# Substitutions in a nanobody against a Tribolium UPAR/Ly6 protein

The target was a UPAR/Ly6 domain-containing protein from Tribolium castaneum.

Target sequence: MARVYSLKCYYCGSENCESPSEDNCDEEETYCVAVKIDPEKKDTDYVTAMGCATENIAKSTCRDVKQRGEGNCYDCQEDLCNEKLPELK

Starting nanobody, numbered sequentially like the target: QVQLVESGGGLVQAGASLRLSCAASGSISDYHLSSMGWYRQAPGKQRELVAAIDNRLGITNYADSVKGRFTISRDRAKNMVYLQMNSLKPEDTAVYYCNFFGLSDSGVENSWGQGTQVTVSS

Computed backbone of the complex, before any changes:
């Protein structure tokens, strides 16, 4: 039986996700993720992403980002729940 | 891990064109939500985004200062990303760096090339 629902997430694969697209997730992608990193703490060279992710990728990404202390990340499991980038702190 | 090699930089006069190339190699297929792009850094300035293109949808993003003059493109089969730079200005003088960003089971990859110098004389 084909799947009845797929998760929908905001999508941004480049810097400054001010106007993200909408993307329908693949069957195994049950999370939306949003990540923002300032790798040299210069407040000008952010690396950002939003999109569908598998559980492993969502949890690994957010763990890694938080352990580095140079960014922030969250994941969620409702349609379009990742509409804003996380605040850096 | 991803390795990046830039080429195509040089010295040109204002108004000329250049095409930069970036070859990516390594475990590229292990990454999700990945993108490649070009950043530049002029002497005494912070590095800034020039153009980026995402892997999944091919959505492009350009700095305002290069819109209409620069075009990013890719060859997915060869893992290549290109930056066509037209109508070059002295203000475009910088070291141009290729970037790969992606997510994986092991965390975030944010890789940079060695850079290629672009010098635009008036």
């Amino acid at each position: 039986m084909a799947r009845v629902y797929s998760l929908k997430c905001y999508y941004c694969g480049s810097e400054n996700c001010e106007s993200p697209s909408e993307d329908n997730c693949d069957e195994e992608e049950t999370y939306c993720v949003a990540v923002k990193i300032d790798p040299e703490k210069k407040d000008t060279d952010y690396v950002t992403a939003m999109g569908c992710a598998t559980e492993n990728i969502a949890k690994s990404t957010c763990r890694d980002v938080k352990q580095r202390g140079e960014g922030n990340c969250y994941d969620c499991q409702e349609d379009l729940c990742n509409e804003k980038l996380p605040e850096l702190k | 891990q991803v390795q990046l090699v830039e080429s195509g930089g040089g010295l040109v006069q204002a108004g000329a064109s250049l095409r930069l190339s970036c070859a990516a190699s390594g475990s590229i297929s292990d990454y999700h939500l990945s993108s490649m792009g070009w950043y530049r850094q002029a002497p005494g300035k912070q590095r800034e985004l020039v153009a980026a293109i995402d892997n999944r949808l091919g959505i492009t993003n350009y700095a305002d200062s290069v819109k209409g003059r620069f075009t990013i493109s890719r060859d997915r089969a060869k893992n290549m990303v290109y930056l066509q730079m037209n109508s070059l200005k002295p203000e475009d003088t910088a070291v141009y760096y290729c970037n790969f960003f992606g997510l994986s089971d092991s965390g975030v990859e944010n890789s940079w090339g060695q850079g290629t110098q672009v010098t635009v004389s008036s």

All structures and binding effects here are computed predictions, not laboratory measurements.

Trial 1. I59R, in the nanobody's CDR2, was predicted to be harmless but no improvement. Isoleucine had rested against the target's Y11, whereas arginine hydrogen-bonded to the target's S21 and S19 backbone. The exchange of nonpolar for polar contact appeared roughly even, and the starting design remained the baseline.

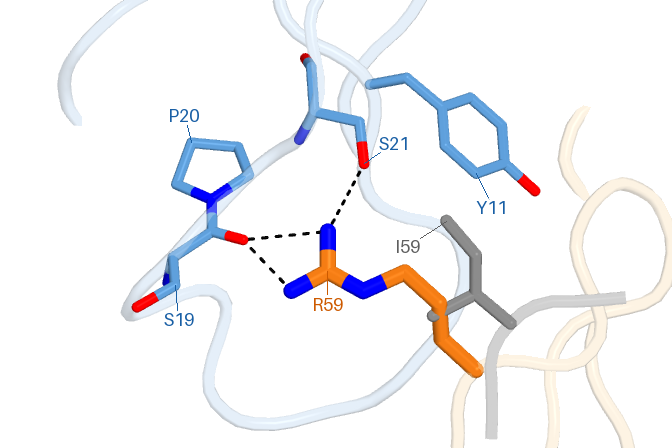
I59R near target Y11, S19, P20 and S21, with the old side chain gray, the new one orange and target residues blue. These views use one predicted model apiece and draw its polar contacts as dashes; some don't hold up in repeat predictions, and the text doesn't count them.

Trial 2. With D54W in CDR2 and F101I in CDR3, the modelled interaction got weaker. Tryptophan reached the target's A49 but gave up aspartate's hydrogen bond and packing with target Y11. The smaller isoleucine kept only V47 of phenylalanine's target partners, V47 and A49. Either loss could have mattered, and neither substitution was kept.

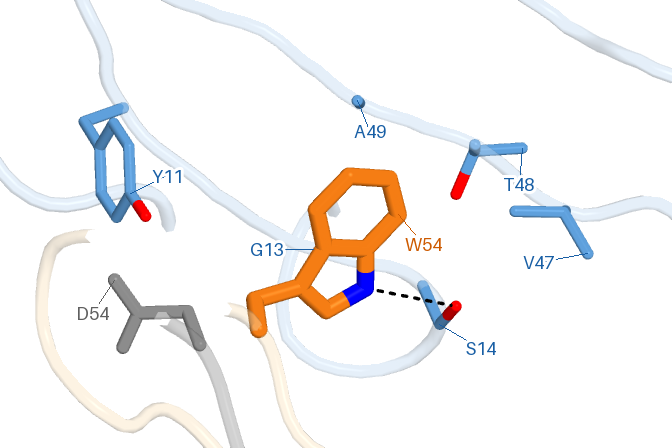
D54W with target Y11, G13 and A49.

Trial 3. S35T in CDR1, combined with I59R, was predicted to be helpful. Threonine traded serine's hydrogen bond to the target's G13 backbone for packing against S14. Arginine again bonded to target S19 and S21, but now also lay against Y11 and P20 and bonded to the Y11 backbone. Since I59R alone had been neutral, the gain probably came from threonine or the pairing. Both entered the baseline.

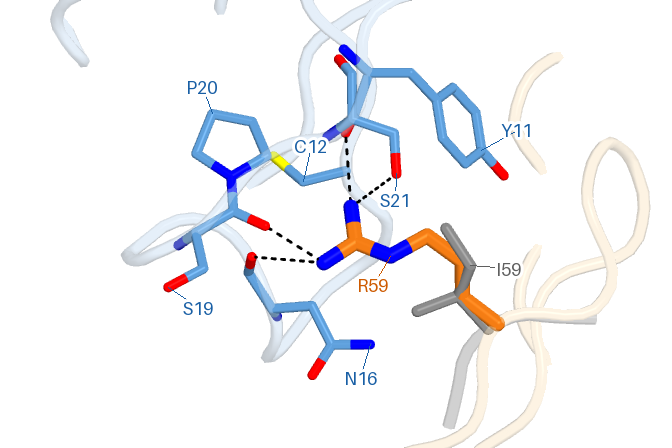
I59R with target Y11, S19, P20 and S21.

Trial 4. The CDR3 substitutions L103F and G107Y made the modelled interaction much weaker. Phenylalanine added target V35 and A49 to leucine's contact with T61, while tyrosine, like glycine, only grazed the target's helix around D64. Elsewhere, the nanobody's R47 lost a salt bridge and its S104 a backbone hydrogen bond. The two rings may have shifted the fit, and both were dropped.

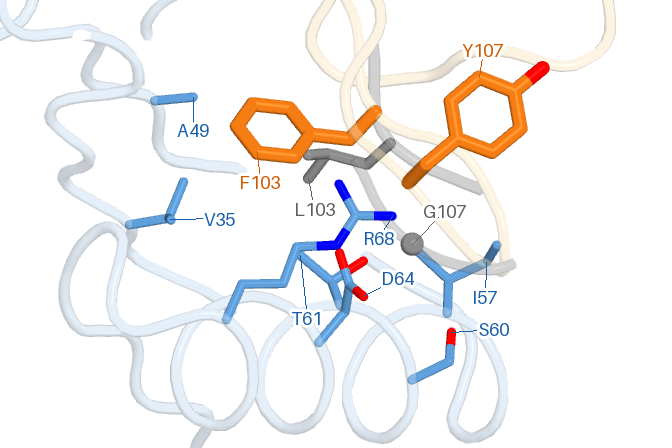
L103F and G107Y with target V35, A49, T61 and D64.

Trial 5. L57F in CDR2 and G107L in CDR3 were together predicted to be very harmful. Leucine 57 had leaned on the target's Y11, and glycine 107 had skimmed its helix. The variant could not be placed reliably, so its contacts offered no explanation, and the baseline stood.

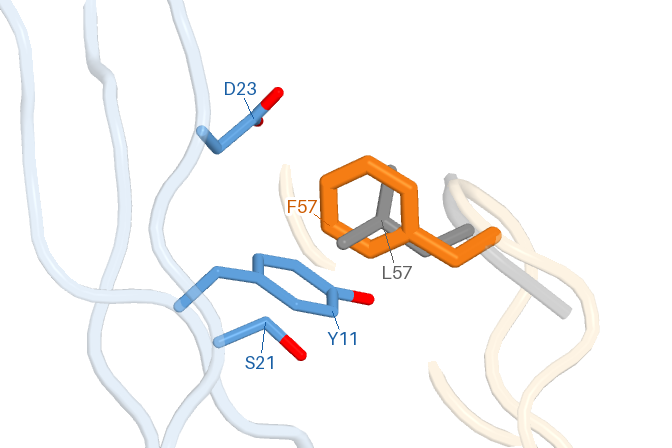
L57F laid onto the earlier design's pose, near target Y11, S21 and D23.

Trial 6. R59E left the modelled interaction about the same. Glutamate preserved contact with target Y11 and the hydrogen bond to S21, but lost arginine's backbone bonds and its contact with P20. Tolerance of a charge reversal suggested that charge mattered little here. The baseline kept arginine.

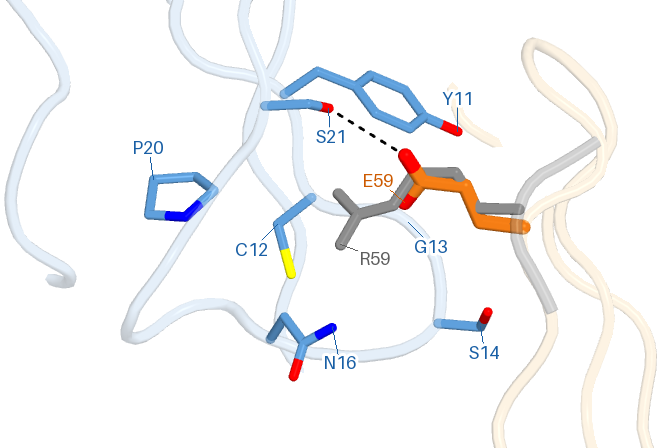
R59E with target Y11, P20 and S21.

Trial 7. The modelled interaction got stronger with I28L in CDR1 and L57H in CDR2. Neither residue at 28 touched the target consistently. Histidine retained leucine's contact with target Y11 and added packing and a hydrogen bond with D23, plausibly suiting a spot where an aromatic ring neighbors an acid. That made L57H the likelier contributor, though it was not tested alone. Both were carried forward.

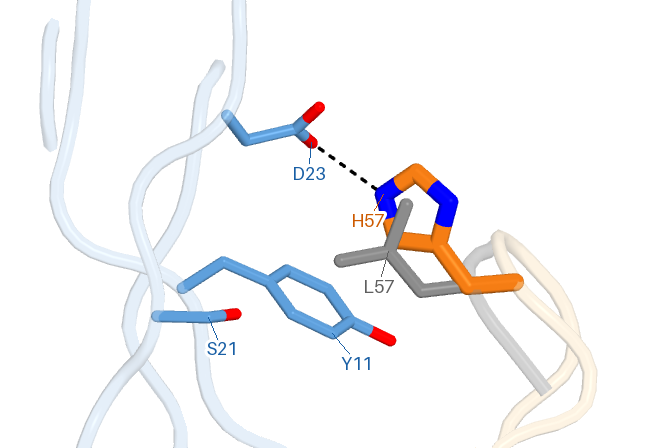
L57H with target Y11, S21 and D23.

Trial 8. R56Q in CDR2 plus V108L in CDR3 was predicted to be harmful. Arginine had touched target Y11, formed salt bridges with D23 and E29, and bonded to the N24 backbone; glutamine made only a hydrogen bond to D23. Leucine kept valine's contacts with target I37 and D64 and added V65. This trial could not separate the two effects, and the pair was set aside.

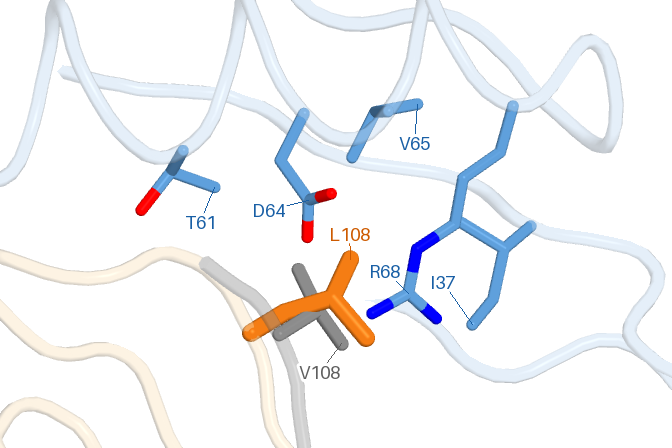
V108L with target I37, D64 and V65.

Trial 9. N55S and H57G, both in CDR2, weakened the modelled interaction. Position 55 had no lasting target contact either way, while glycine removed histidine's packing against target Y11 and D23 and its hydrogen bond to D23. The missing ring was the more likely cause. Neither substitution was retained.

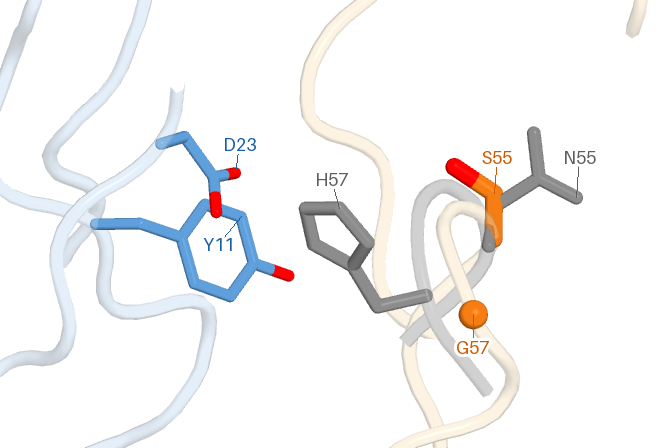
H57G and N55S near target Y11 and D23.

Trial 10. R56Q on its own was predicted to be helpful. Glutamine gave up the salt bridges but stayed against target Y11 and hydrogen-bonded to D23. In the framework, the nanobody's Y39 gained contacts with target D45 and Y46, and its Q46 with target K42, so the shorter side chain may have allowed better overall seating. R56Q joined the baseline, and the comparison implicated V108L in trial 8.

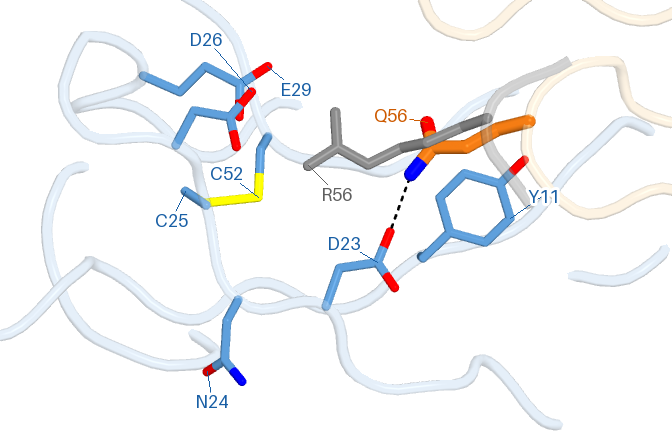
R56Q with target Y11, D23, N24 and E29.

Trial 11. H57I, in CDR2, was predicted to be very harmful, and no dependable binding arrangement emerged. Isoleucine could not supply histidine's hydrogen bond to target D23. Yet leucine had been workable without that bond, so isoleucine's branching close to the backbone may also have counted. Histidine stayed.

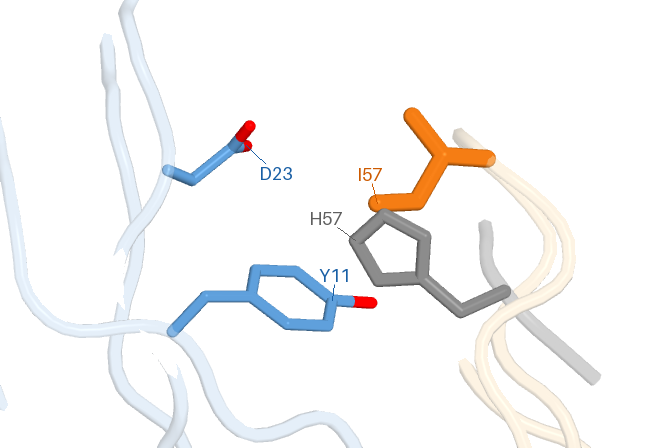
H57I near target Y11 and D23.

Trial 12. Under Q56R in CDR2 and D105T in CDR3, the modelled interaction got weaker. Arginine recovered its salt bridges to target D23 and E29, but the framework contacts gained in trial 10 disappeared. Threonine preserved the backbone hydrogen bond from position 105 to target S60. The reversal at 56 was the likelier cause, and the baseline was unchanged.

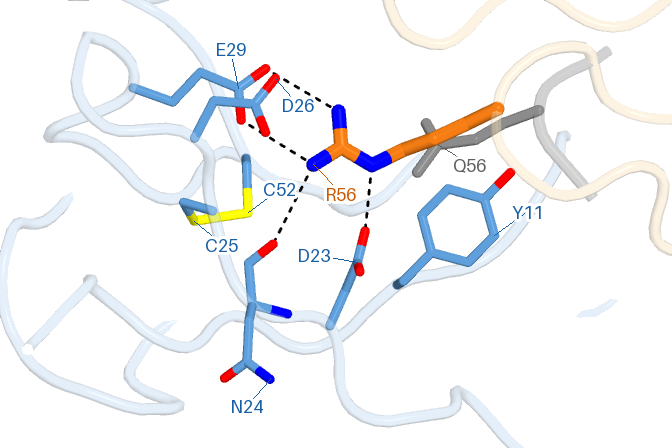
Q56R with target Y11, D23, N24 and E29.

Trial 13. H32G in CDR1 with G107D in CDR3 was predicted to be strongly harmful, leaving the binding geometry uncertain. Glycine removed a histidine that had bonded to the target's C52 backbone and rested on I57. Aspartate put a negative charge where glycine had sat near target D64. Either could have been responsible, and both were discarded.

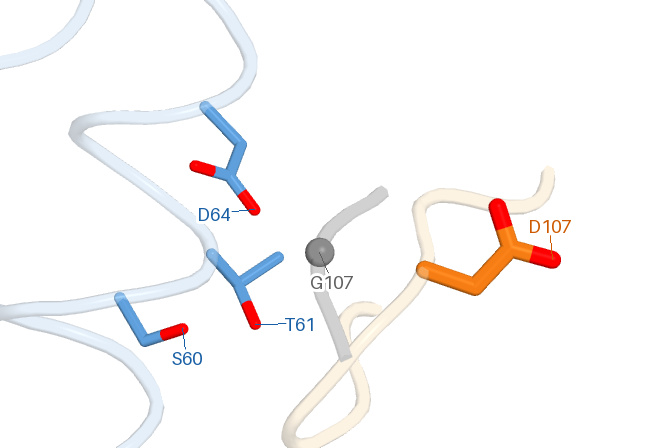
G107D near target S60, T61 and D64.

Trial 14. F101M, in CDR3, made the modelled interaction much weaker. Phenylalanine had by now covered V35, I37, V47 and T48 on the target's strands; methionine reached only V47 and A49. Framework contacts with target T44 and D45 were also lost. A flexible chain apparently could not replace a broad ring on this largely hydrophobic patch, so phenylalanine remained.

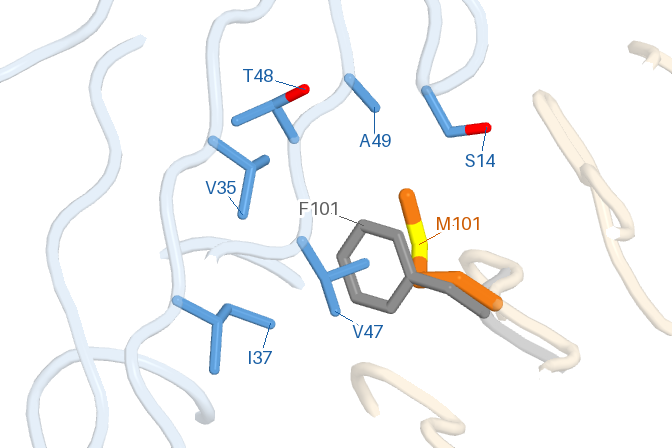
F101M with target V35, I37, V47, T48 and A49.

Trial 15. Together, T35V in CDR1 and D54E in CDR2 were predicted to be very harmful. Valine pressed against target G13, which threonine had only brushed. The longer glutamate still touched target Y11 but lost aspartate's hydrogen bond, and several framework contacts vanished. Hydrogen-bond geometry at 54 may have mattered, though neither substitution was isolated. Neither was kept.

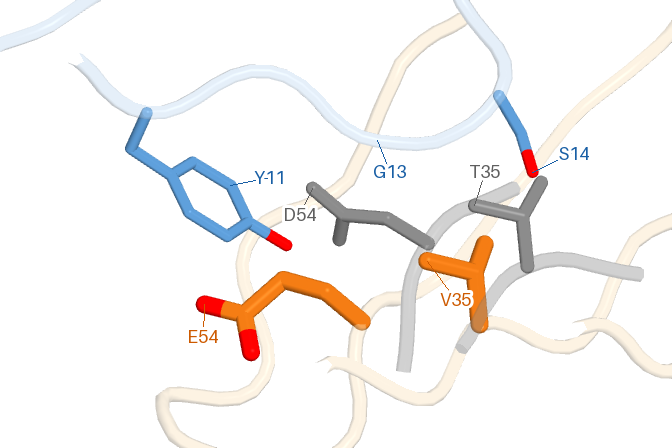
D54E and T35V with target Y11, G13 and S14.

Trial 16. The modelled interaction got much weaker with L33F in CDR1 and G107P in CDR3, and the variant had no trustworthy placement. Leucine had fitted against target Y11 and G51, where phenylalanine may have been too large. Proline could also have restricted the loop beside the target's helix. The baseline held.

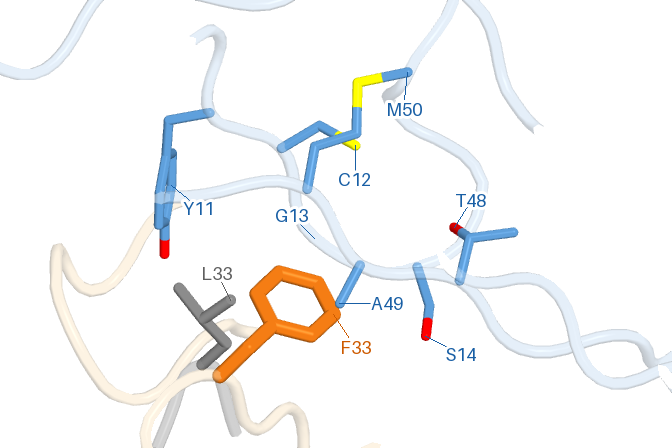
L33F laid onto the earlier design's pose, near target Y11, G13 and A49.

The best design came from trial 10 and carried I28L, S35T, R56Q, L57H and I59R. Its interface was modelled with confidence, and its predicted interaction was much stronger than the starting nanobody's.

Final sequence: QVQLVESGGGLVQAGASLRLSCAASGSLSDYHLSTMGWYRQAPGKQRELVAAIDNQHGRTNYADSVKGRFTISRDRAKNMVYLQMNSLKPEDTAVYYCNFFGLSDSGVENSWGQGTQVTVSS

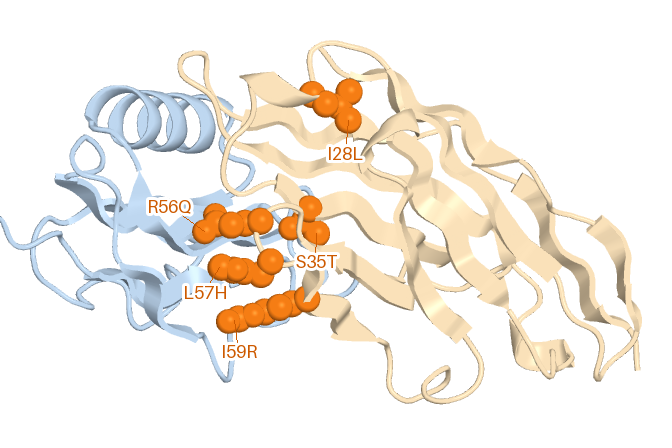
The final complex, with the target pale blue, the nanobody pale orange and side chains differing from the start as orange spheres.

Against this target, the predictions favored surrounding Y11 with the nanobody's L33, D54, Q56 and H57. That meant a short hydrogen-bonding side chain at 54, neutral glutamine over arginine at 56, and histidine at 57, the last two both bonding to target D23. Position 59 tolerated either charge, and threonine at 35 helped alongside R59.

They also favored an aromatic ring at 101 over the target's hydrophobic strands, and moderate aliphatic side chains, L103 and V108, against its helix. The nanobody's H32 held the target's C52 backbone and I57, while framework residues Y39, Q46, R47 and L49 engaged the stretch from target K42 to Y46.

The clearest predicted liabilities were methionine at 101 and isoleucine at 57, followed by leucine at 108. Keeping G107 looked prudent, since every variant replacing it fared much worse, although each also carried another substitution. Extra bulk or salt bridges were not worth pursuing when they came with lost contacts elsewhere.